The target was archaeal elongation factor 1-beta: MELNLAVNMRIMPEGVETDLNEIKEKLNGIVEKYGKVNSADAKPIAFGLKALEVVVLLNDKKGGTDEIQAEISKIFGVGEVDVTGMTLI

The starting nanobody, numbered sequentially along its chain: EVQLVESGGGLVQPGGSLRLSCAASGFTFSDADLSWVRQAPGKGLEWIGTILASGTAFYNPSLKSLVTISRDNSKNTLYLQMNSLRAEDTATYYCAASGRYSGGGGVTNTIYWGQGTTVTVSS

Co-folded model of the target and the binder:
């Protein structure tokens, strides 16, 4: 099936000292069951606080957004996972 | 129009406590991530902390034991509680708000600033 849905997620760390790269490294193993990680970048959301901005490509008929969100939330150091947008491609 | 107005500054003795307020209007307060930042005379900006729309707060590690950030969505007001104040806490304190834009992907970089309120810690 075609990957035709872009899902934007914001991954918040538990604390300011959390290593976002360690979280980023675990994304492919979770997402590959449903689709593909298109991008994952650390971006500032406040002066001393960064989050991971992730774009995941899925098939809109197969889904997987809720499952991915739940599994990412279990990664060590993850505080919150928020779906910030969805776009058909 | 977006407005952020800080209040509660003034003169306080060392060891004292102070609560600053930031009254907000012109945006959906409950959707915003809100921050406190300060600037001591002749110094750069120092981030104090950020409280997310969810209510989760993050703090500058060097200040974490001295401050508490809270929000009251029913009053559109952000608070900074400061305890055990020292002369080095003398600064202008600013609130800032950032939020999500409708129609954009991901987190927006738009930040709105207040005018600041001055805290002087002196005997």

All structures and changes in binding described here were predicted by computation, and none was measured.

## Design 1: Thr56 to Val, Val107 to Lys

In the binder's CDR2, Thr56 hydrogen-bonded to target Glu80, while Val107 in CDR3 grazed target Glu53. Predicted affinity was about the same after both swaps, so the starting design remained the incumbent. Val56 only brushed Glu80 and Lys107 found no lasting partner, suggesting that the threonine's hydrogen bond was dispensable.

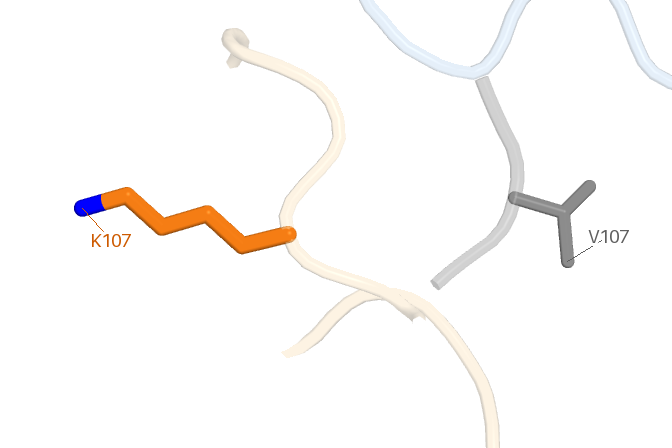
Val107 to Lys, with the old binder laid onto the new pose, the old side chain gray and the new one orange; target residues, blue in close-ups, are too distant to appear here. Throughout, dashed lines are the polar contacts of just the one model drawn; the text follows the consensus of the predictions, so the two can differ.

## Design 2: Phe58 to His

Phe58 in CDR2 rested against target Met12, Gly15 and Leu49. Histidine gave far lower predicted affinity and was dropped. The complex could not be modelled reliably, but a smaller, more polar ring probably suited this greasy patch poorly.

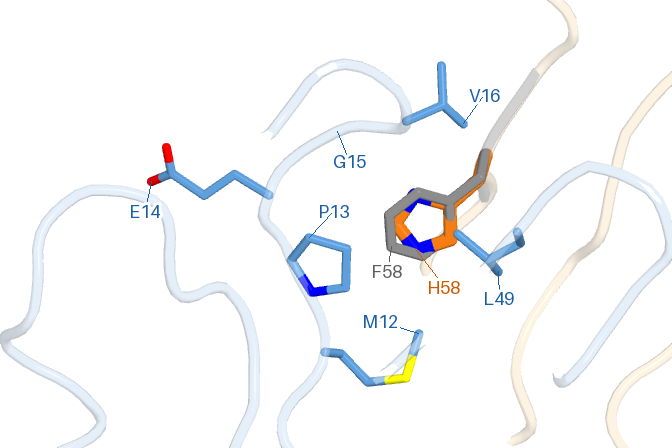
Phe58 to His, laid onto the earlier design's pose, with target Met12 through Val16 and Leu49.

## Design 3: Asp33 to Ile

Asp33 in CDR1 formed a salt bridge with target Arg10. With isoleucine, predicted affinity was much lower, and the incumbent stayed. No dependable pose emerged; the likely cost was leaving the arginine without its countercharge.

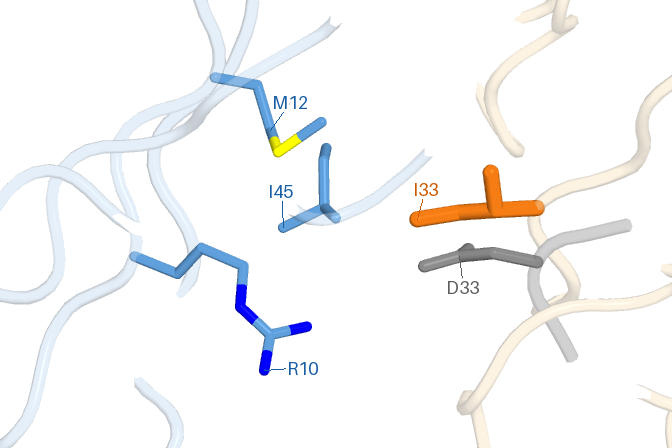
Asp33 to Ile, with target Arg10, Met12 and Ile45.

## Design 4: Ser54 to Tyr

The hydroxyl-bearing Ser54 in CDR2 hydrogen-bonded to target Glu80. Tyrosine lowered predicted affinity, so serine was kept. The binder's placement was uncertain, though a rigid, bulky ring may have been hard to fit there.

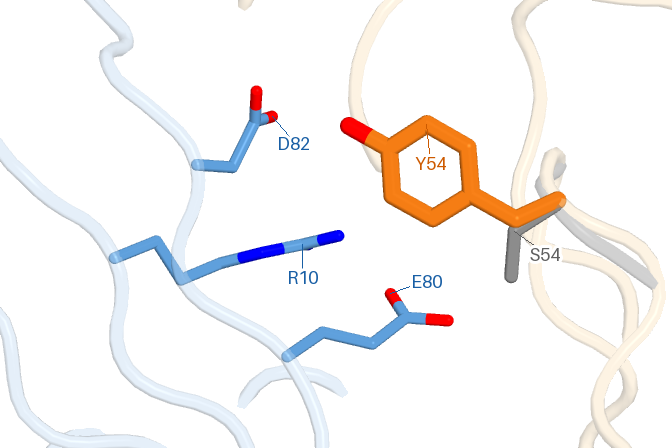
Ser54 to Tyr, laid onto the earlier design's pose, with target Arg10, Glu80 and Asp82.

## Design 5: Thr56 to Arg

This swap replaced only Thr56, the other CDR2 hydrogen-bond partner of target Glu80. Predicted affinity was higher, and the design became the incumbent. Arg56 lay against target Gly79 and hydrogen-bonded to its backbone. Arginine's reach probably helped, and its positive charge may have suited the acidic surroundings.

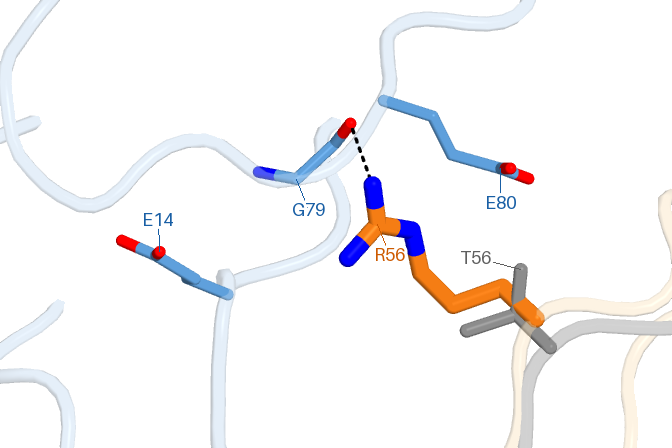
Thr56 to Arg, with target Glu14, Gly79 and Glu80.

## Design 6: Phe58 to Tyr, Gly103 to Tyr

In the incumbent, Phe58 covered target Met12, Pro13, Gly15, Val16 and Leu49, while Gly103 in CDR3 had no stable contact. Together the swaps raised predicted affinity, and both were carried forward.

Tyr58 kept the ring's packing and added a hydrogen bond to the backbone of Pro13. Tyr103 settled on target Thr84 and Gly85, and binder Arg56 moved its backbone hydrogen bond from target Gly79 to Glu14. Either tyrosine could have supplied the gain, since they arrived together.

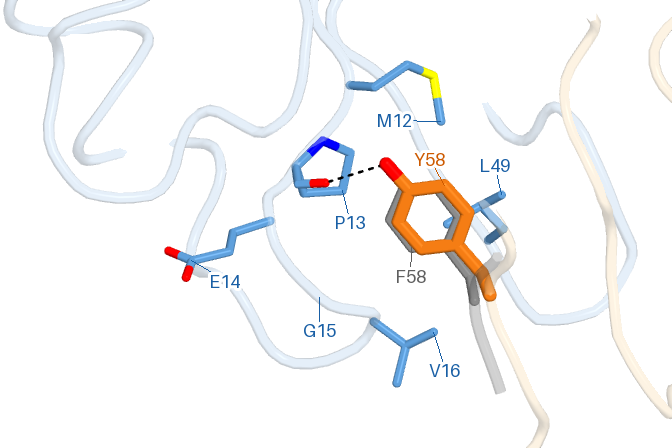
Phe58 to Tyr, with target Met12 through Val16 and Leu49.

## Design 7: Thr50 to Ile, Arg56 to Gln

Thr50 in CDR2 touched target Ala46 and Leu49; Arg56 bonded to the target's Glu14 backbone and leaned on Gly79. The pair came out far lower in predicted affinity and was discarded.

Ile50 retained only Ala46, Gln56 scarcely reached Glu14, and binder Tyr58 lost contact with target Val16. CDR2 seemed to have loosened in several places, though neither swap could be blamed alone.

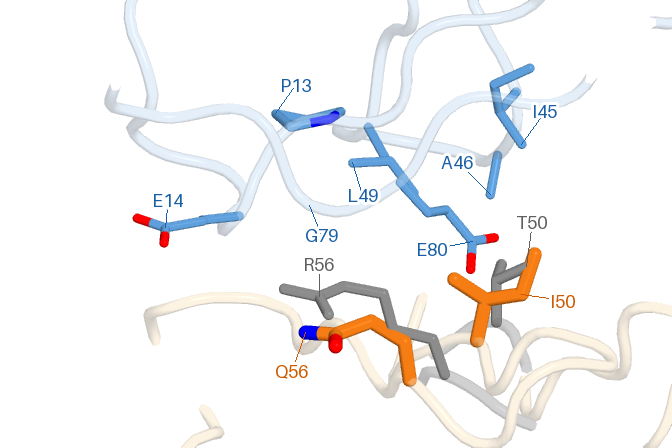
Thr50 to Ile and Arg56 to Gln, with target residues including Glu14, Ala46, Leu49 and Gly79.

## Design 8: Asp33 to Lys, Gly105 to Asp

Asp33 paired with target Arg10, whereas Gly105 in CDR3 only skimmed target Asn8. Predicted affinity fell steeply, leaving the incumbent in place. There was no trustworthy pose to inspect. Repulsion between lysine and Arg10 was a plausible cause, but Asp105 may have contributed.

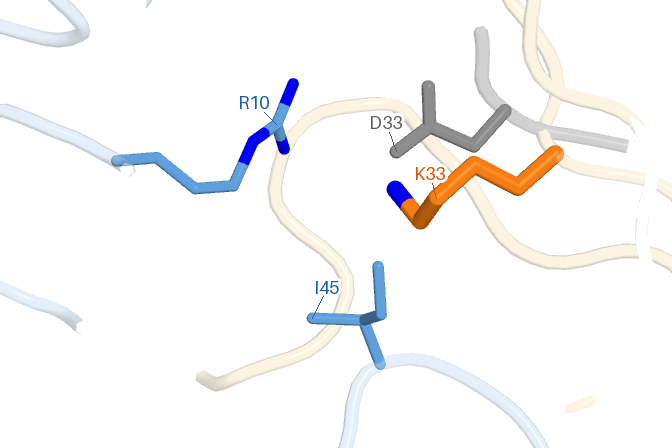
Asp33 to Lys, with target Arg10 and Ile45.

## Design 9: Ser54 to Lys

Ser54 still held its hydrogen bond to target Glu80. Lysine left predicted affinity essentially unchanged and was not adopted. It formed a salt bridge with target Asp82 instead, apparently an even trade. Its flexibility may explain why it was tolerated where tyrosine was not.

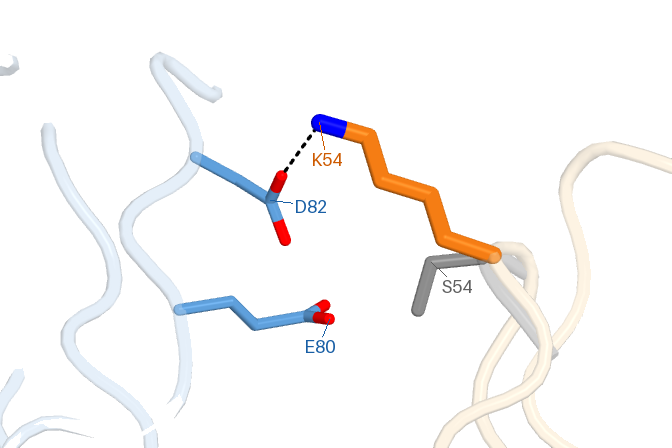
Ser54 to Lys, with target Glu80 and Asp82.

## Design 10: Arg100 to Ser, Tyr103 to Gly

Arg100 in CDR3 made a salt bridge with target Glu53 but sat near the like-charged target Arg10. Tyr103 lay on target Thr84 and Gly85. Little changed in predicted affinity, and the incumbent stood.

Ser100 lightly touched Arg10, and Gly103 made no persistent contact. Relief of repulsion may have offset the lost interactions, or neither old side chain contributed much.

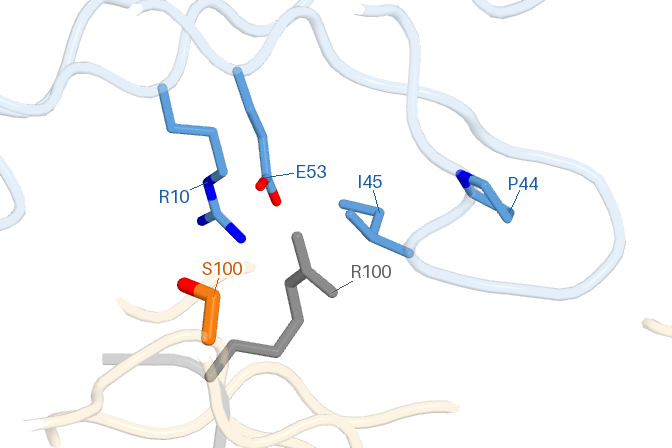
Arg100 to Ser, with target Arg10, Pro44, Ile45 and Glu53.

## Design 11: Arg100 to Phe, Tyr103 to Gly

Here an aromatic ring replaced the arginine near target Glu53 and Arg10, and Tyr103 was again removed from target Thr84 and Gly85. Predicted affinity held level, so neither swap was retained. Neither new residue engaged the target steadily, which suggested that these CDR3 contacts were peripheral.

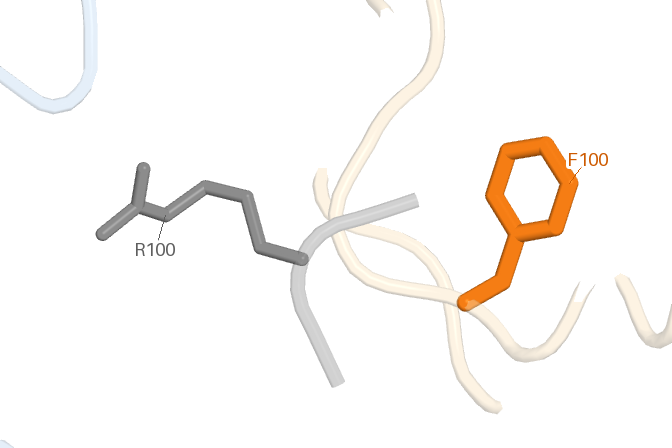
Arg100 to Phe, with the old binder laid onto the new pose and no target residue near enough to draw.

## Design 12: Tyr58 to Phe, Ser102 to Met

Tyr58 combined packing around target Met12 and Leu49 with its bond to the Pro13 backbone; Ser102 in CDR3 just reached target Thr84. The result was a much lower predicted affinity, and the incumbent was kept.

Phe58 preserved the packing without the hydrogen bond, and Met102 had no regular partner. Binder Arg56 switched from the backbone of target Glu14 back to Gly79, while binder Arg100 no longer sat close to target Arg10. Losing the hydroxyl was a likely cause, but a cost from methionine could not be excluded.

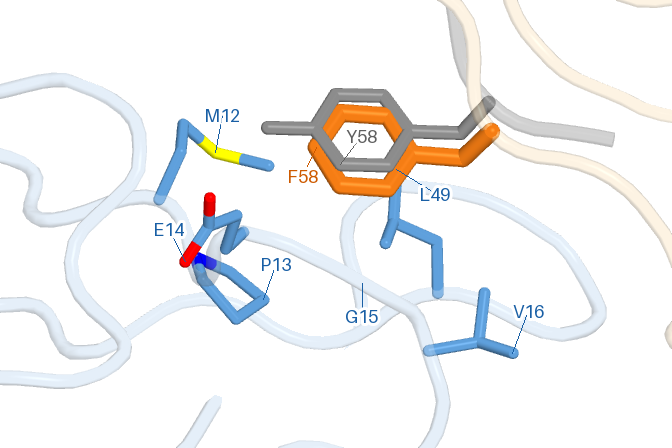
Tyr58 to Phe, with target Met12 through Val16 and Leu49.

## Design 13: Arg100 to Lys

This swap conserved the charge of Arg100, which bridged to target Glu53 near target Arg10. Predicted affinity was comparable, and arginine stayed. Lys100 made no sustained contact, again implying that this position added little overall.

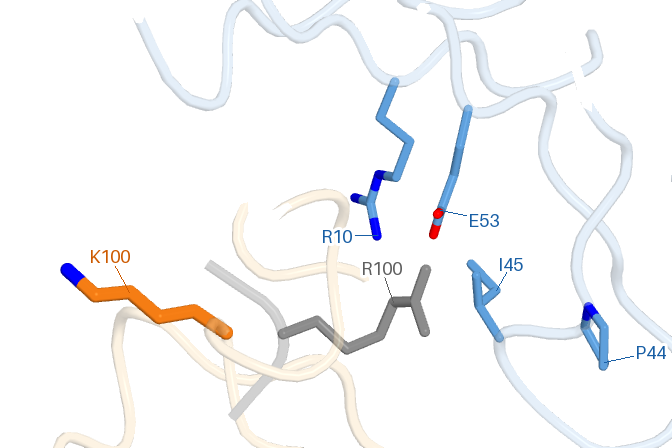
Arg100 to Lys, with target Arg10, Pro44, Ile45 and Glu53.

## Design 14: Tyr58 to Asp, Ser102 to Thr

Tyr58 covered the target's Met12 patch and bonded to Pro13, while Ser102 made glancing contact with target Thr84. Predicted affinity dropped far below the incumbent's, and both swaps were abandoned. No convincing pose was found. A short, charged aspartate would be a poor substitute for a ring on a nonpolar surface, although its effect was not separated from that of Thr102.

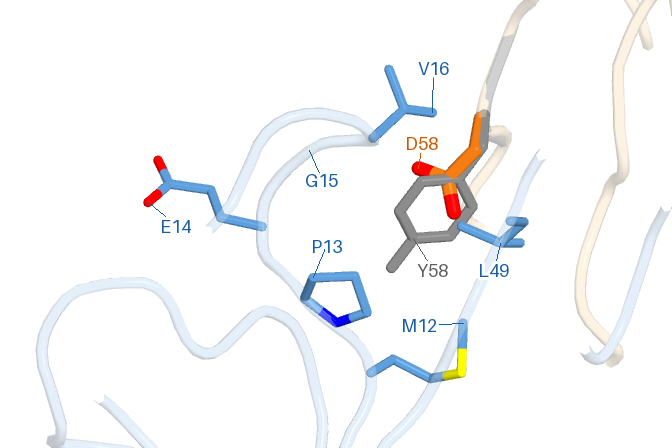
Tyr58 to Asp, laid onto the earlier design's pose, with target Met12 through Val16 and Leu49.

## Design 15: Ser98 to Thr

Ser98 in CDR3 had no consistent contact with the target. Threonine gave higher predicted affinity, making this the new incumbent. Thr98 brushed target Ile45 and Ala46. Such light contacts hardly explained the gain; the extra methyl group may have filled a little space or steadied the loop.

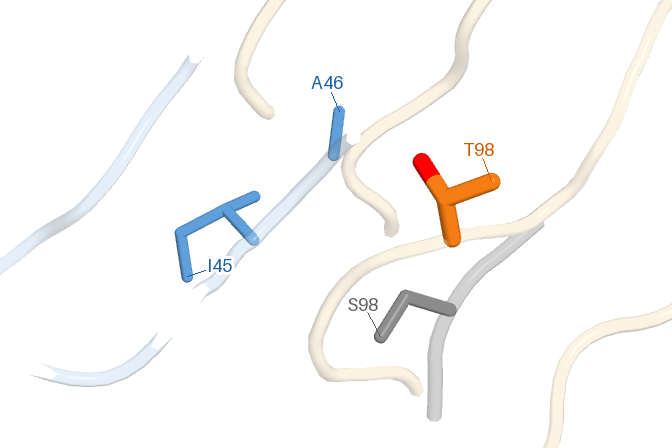
Ser98 to Thr, with target Ile45 and Ala46.

## Design 16: Tyr58 to Ile

Tyr58 spanned target Met12, Pro13, Gly15, Val16 and Leu49 and bonded to the Pro13 backbone. With isoleucine, predicted affinity was far lower, so tyrosine remained. Ile58 reached only Gly15 and Leu49 and made no hydrogen bond. Hydrophobicity alone was apparently no replacement for a broad ring tipped with a hydroxyl.

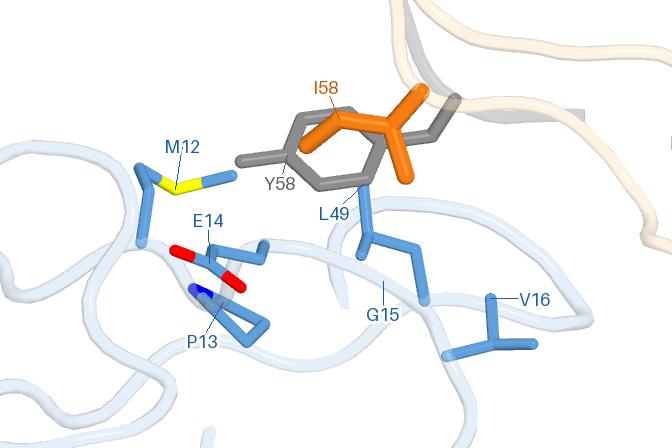
Tyr58 to Ile, with target Met12 through Val16 and Leu49.

## Design 17: Asp33 to Trp

Asp33 was still salt-bridged to target Arg10. Tryptophan lowered predicted affinity sharply and was not kept. It lay against target Arg10 and Ile45, and contacts shifted elsewhere. Binder Thr50 traded target Leu49 for Ala46, and framework Pro61 gained target Glu17, while framework Leu45 and Trp47 lost target Phe47 and Ala46, respectively. The new packing seemingly could not make up for the charge pair, in line with the other swaps at this position.

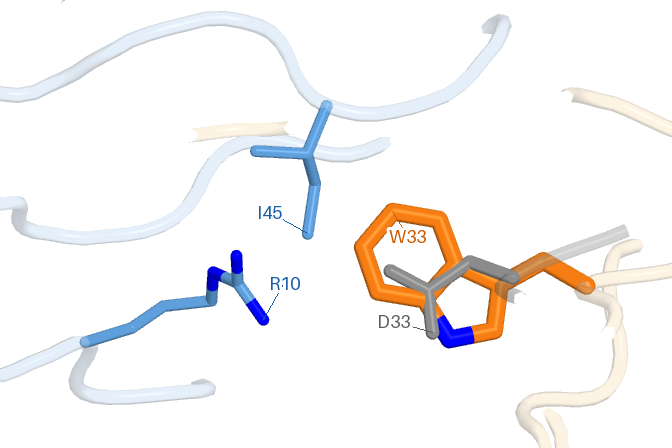
Asp33 to Trp, with target Arg10 and Ile45.

## The best design and what the target wants

Design 15 was the best overall, with far higher predicted affinity than the start. It carried Thr56 to Arg, Phe58 to Tyr, Ser98 to Thr and Gly103 to Tyr.

Its sequence: EVQLVESGGGLVQPGGSLRLSCAASGFTFSDADLSWVRQAPGKGLEWIGTILASGRAYYNPSLKSLVTISRDNSKNTLYLQMNSLRAEDTATYYCAATGRYSYGGGVTNTIYWGQGTTVTVSS

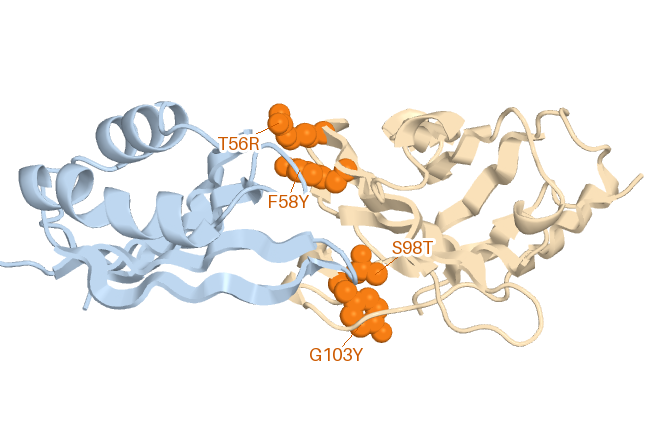
The whole final complex, with the target pale blue, the binder pale orange and the side chains that differ from the start as orange spheres.

The predictions favored aspartate at binder position 33, opposite target Arg10, and tyrosine at 58, covering the patch around target Met12 and bonding to the Pro13 backbone. They also favored arginine at 56, long enough to reach the target backbone, and threonine over serine at 98.

In the best model, framework Val37, Leu45, Trp47 and Trp113 surrounded target Phe47. These hydrophobic residues looked worth preserving, although none was swapped. Position 100 was permissive, position 54 accepted serine or lysine, and Tyr103 had no demonstrated benefit of its own.

The predictions argued against hydrophobic or positive residues at 33, histidine or nonaromatic residues at 58, and tyrosine at 54. They also disfavored two combinations: Ile50 with Gln56, and Phe58 with Met102.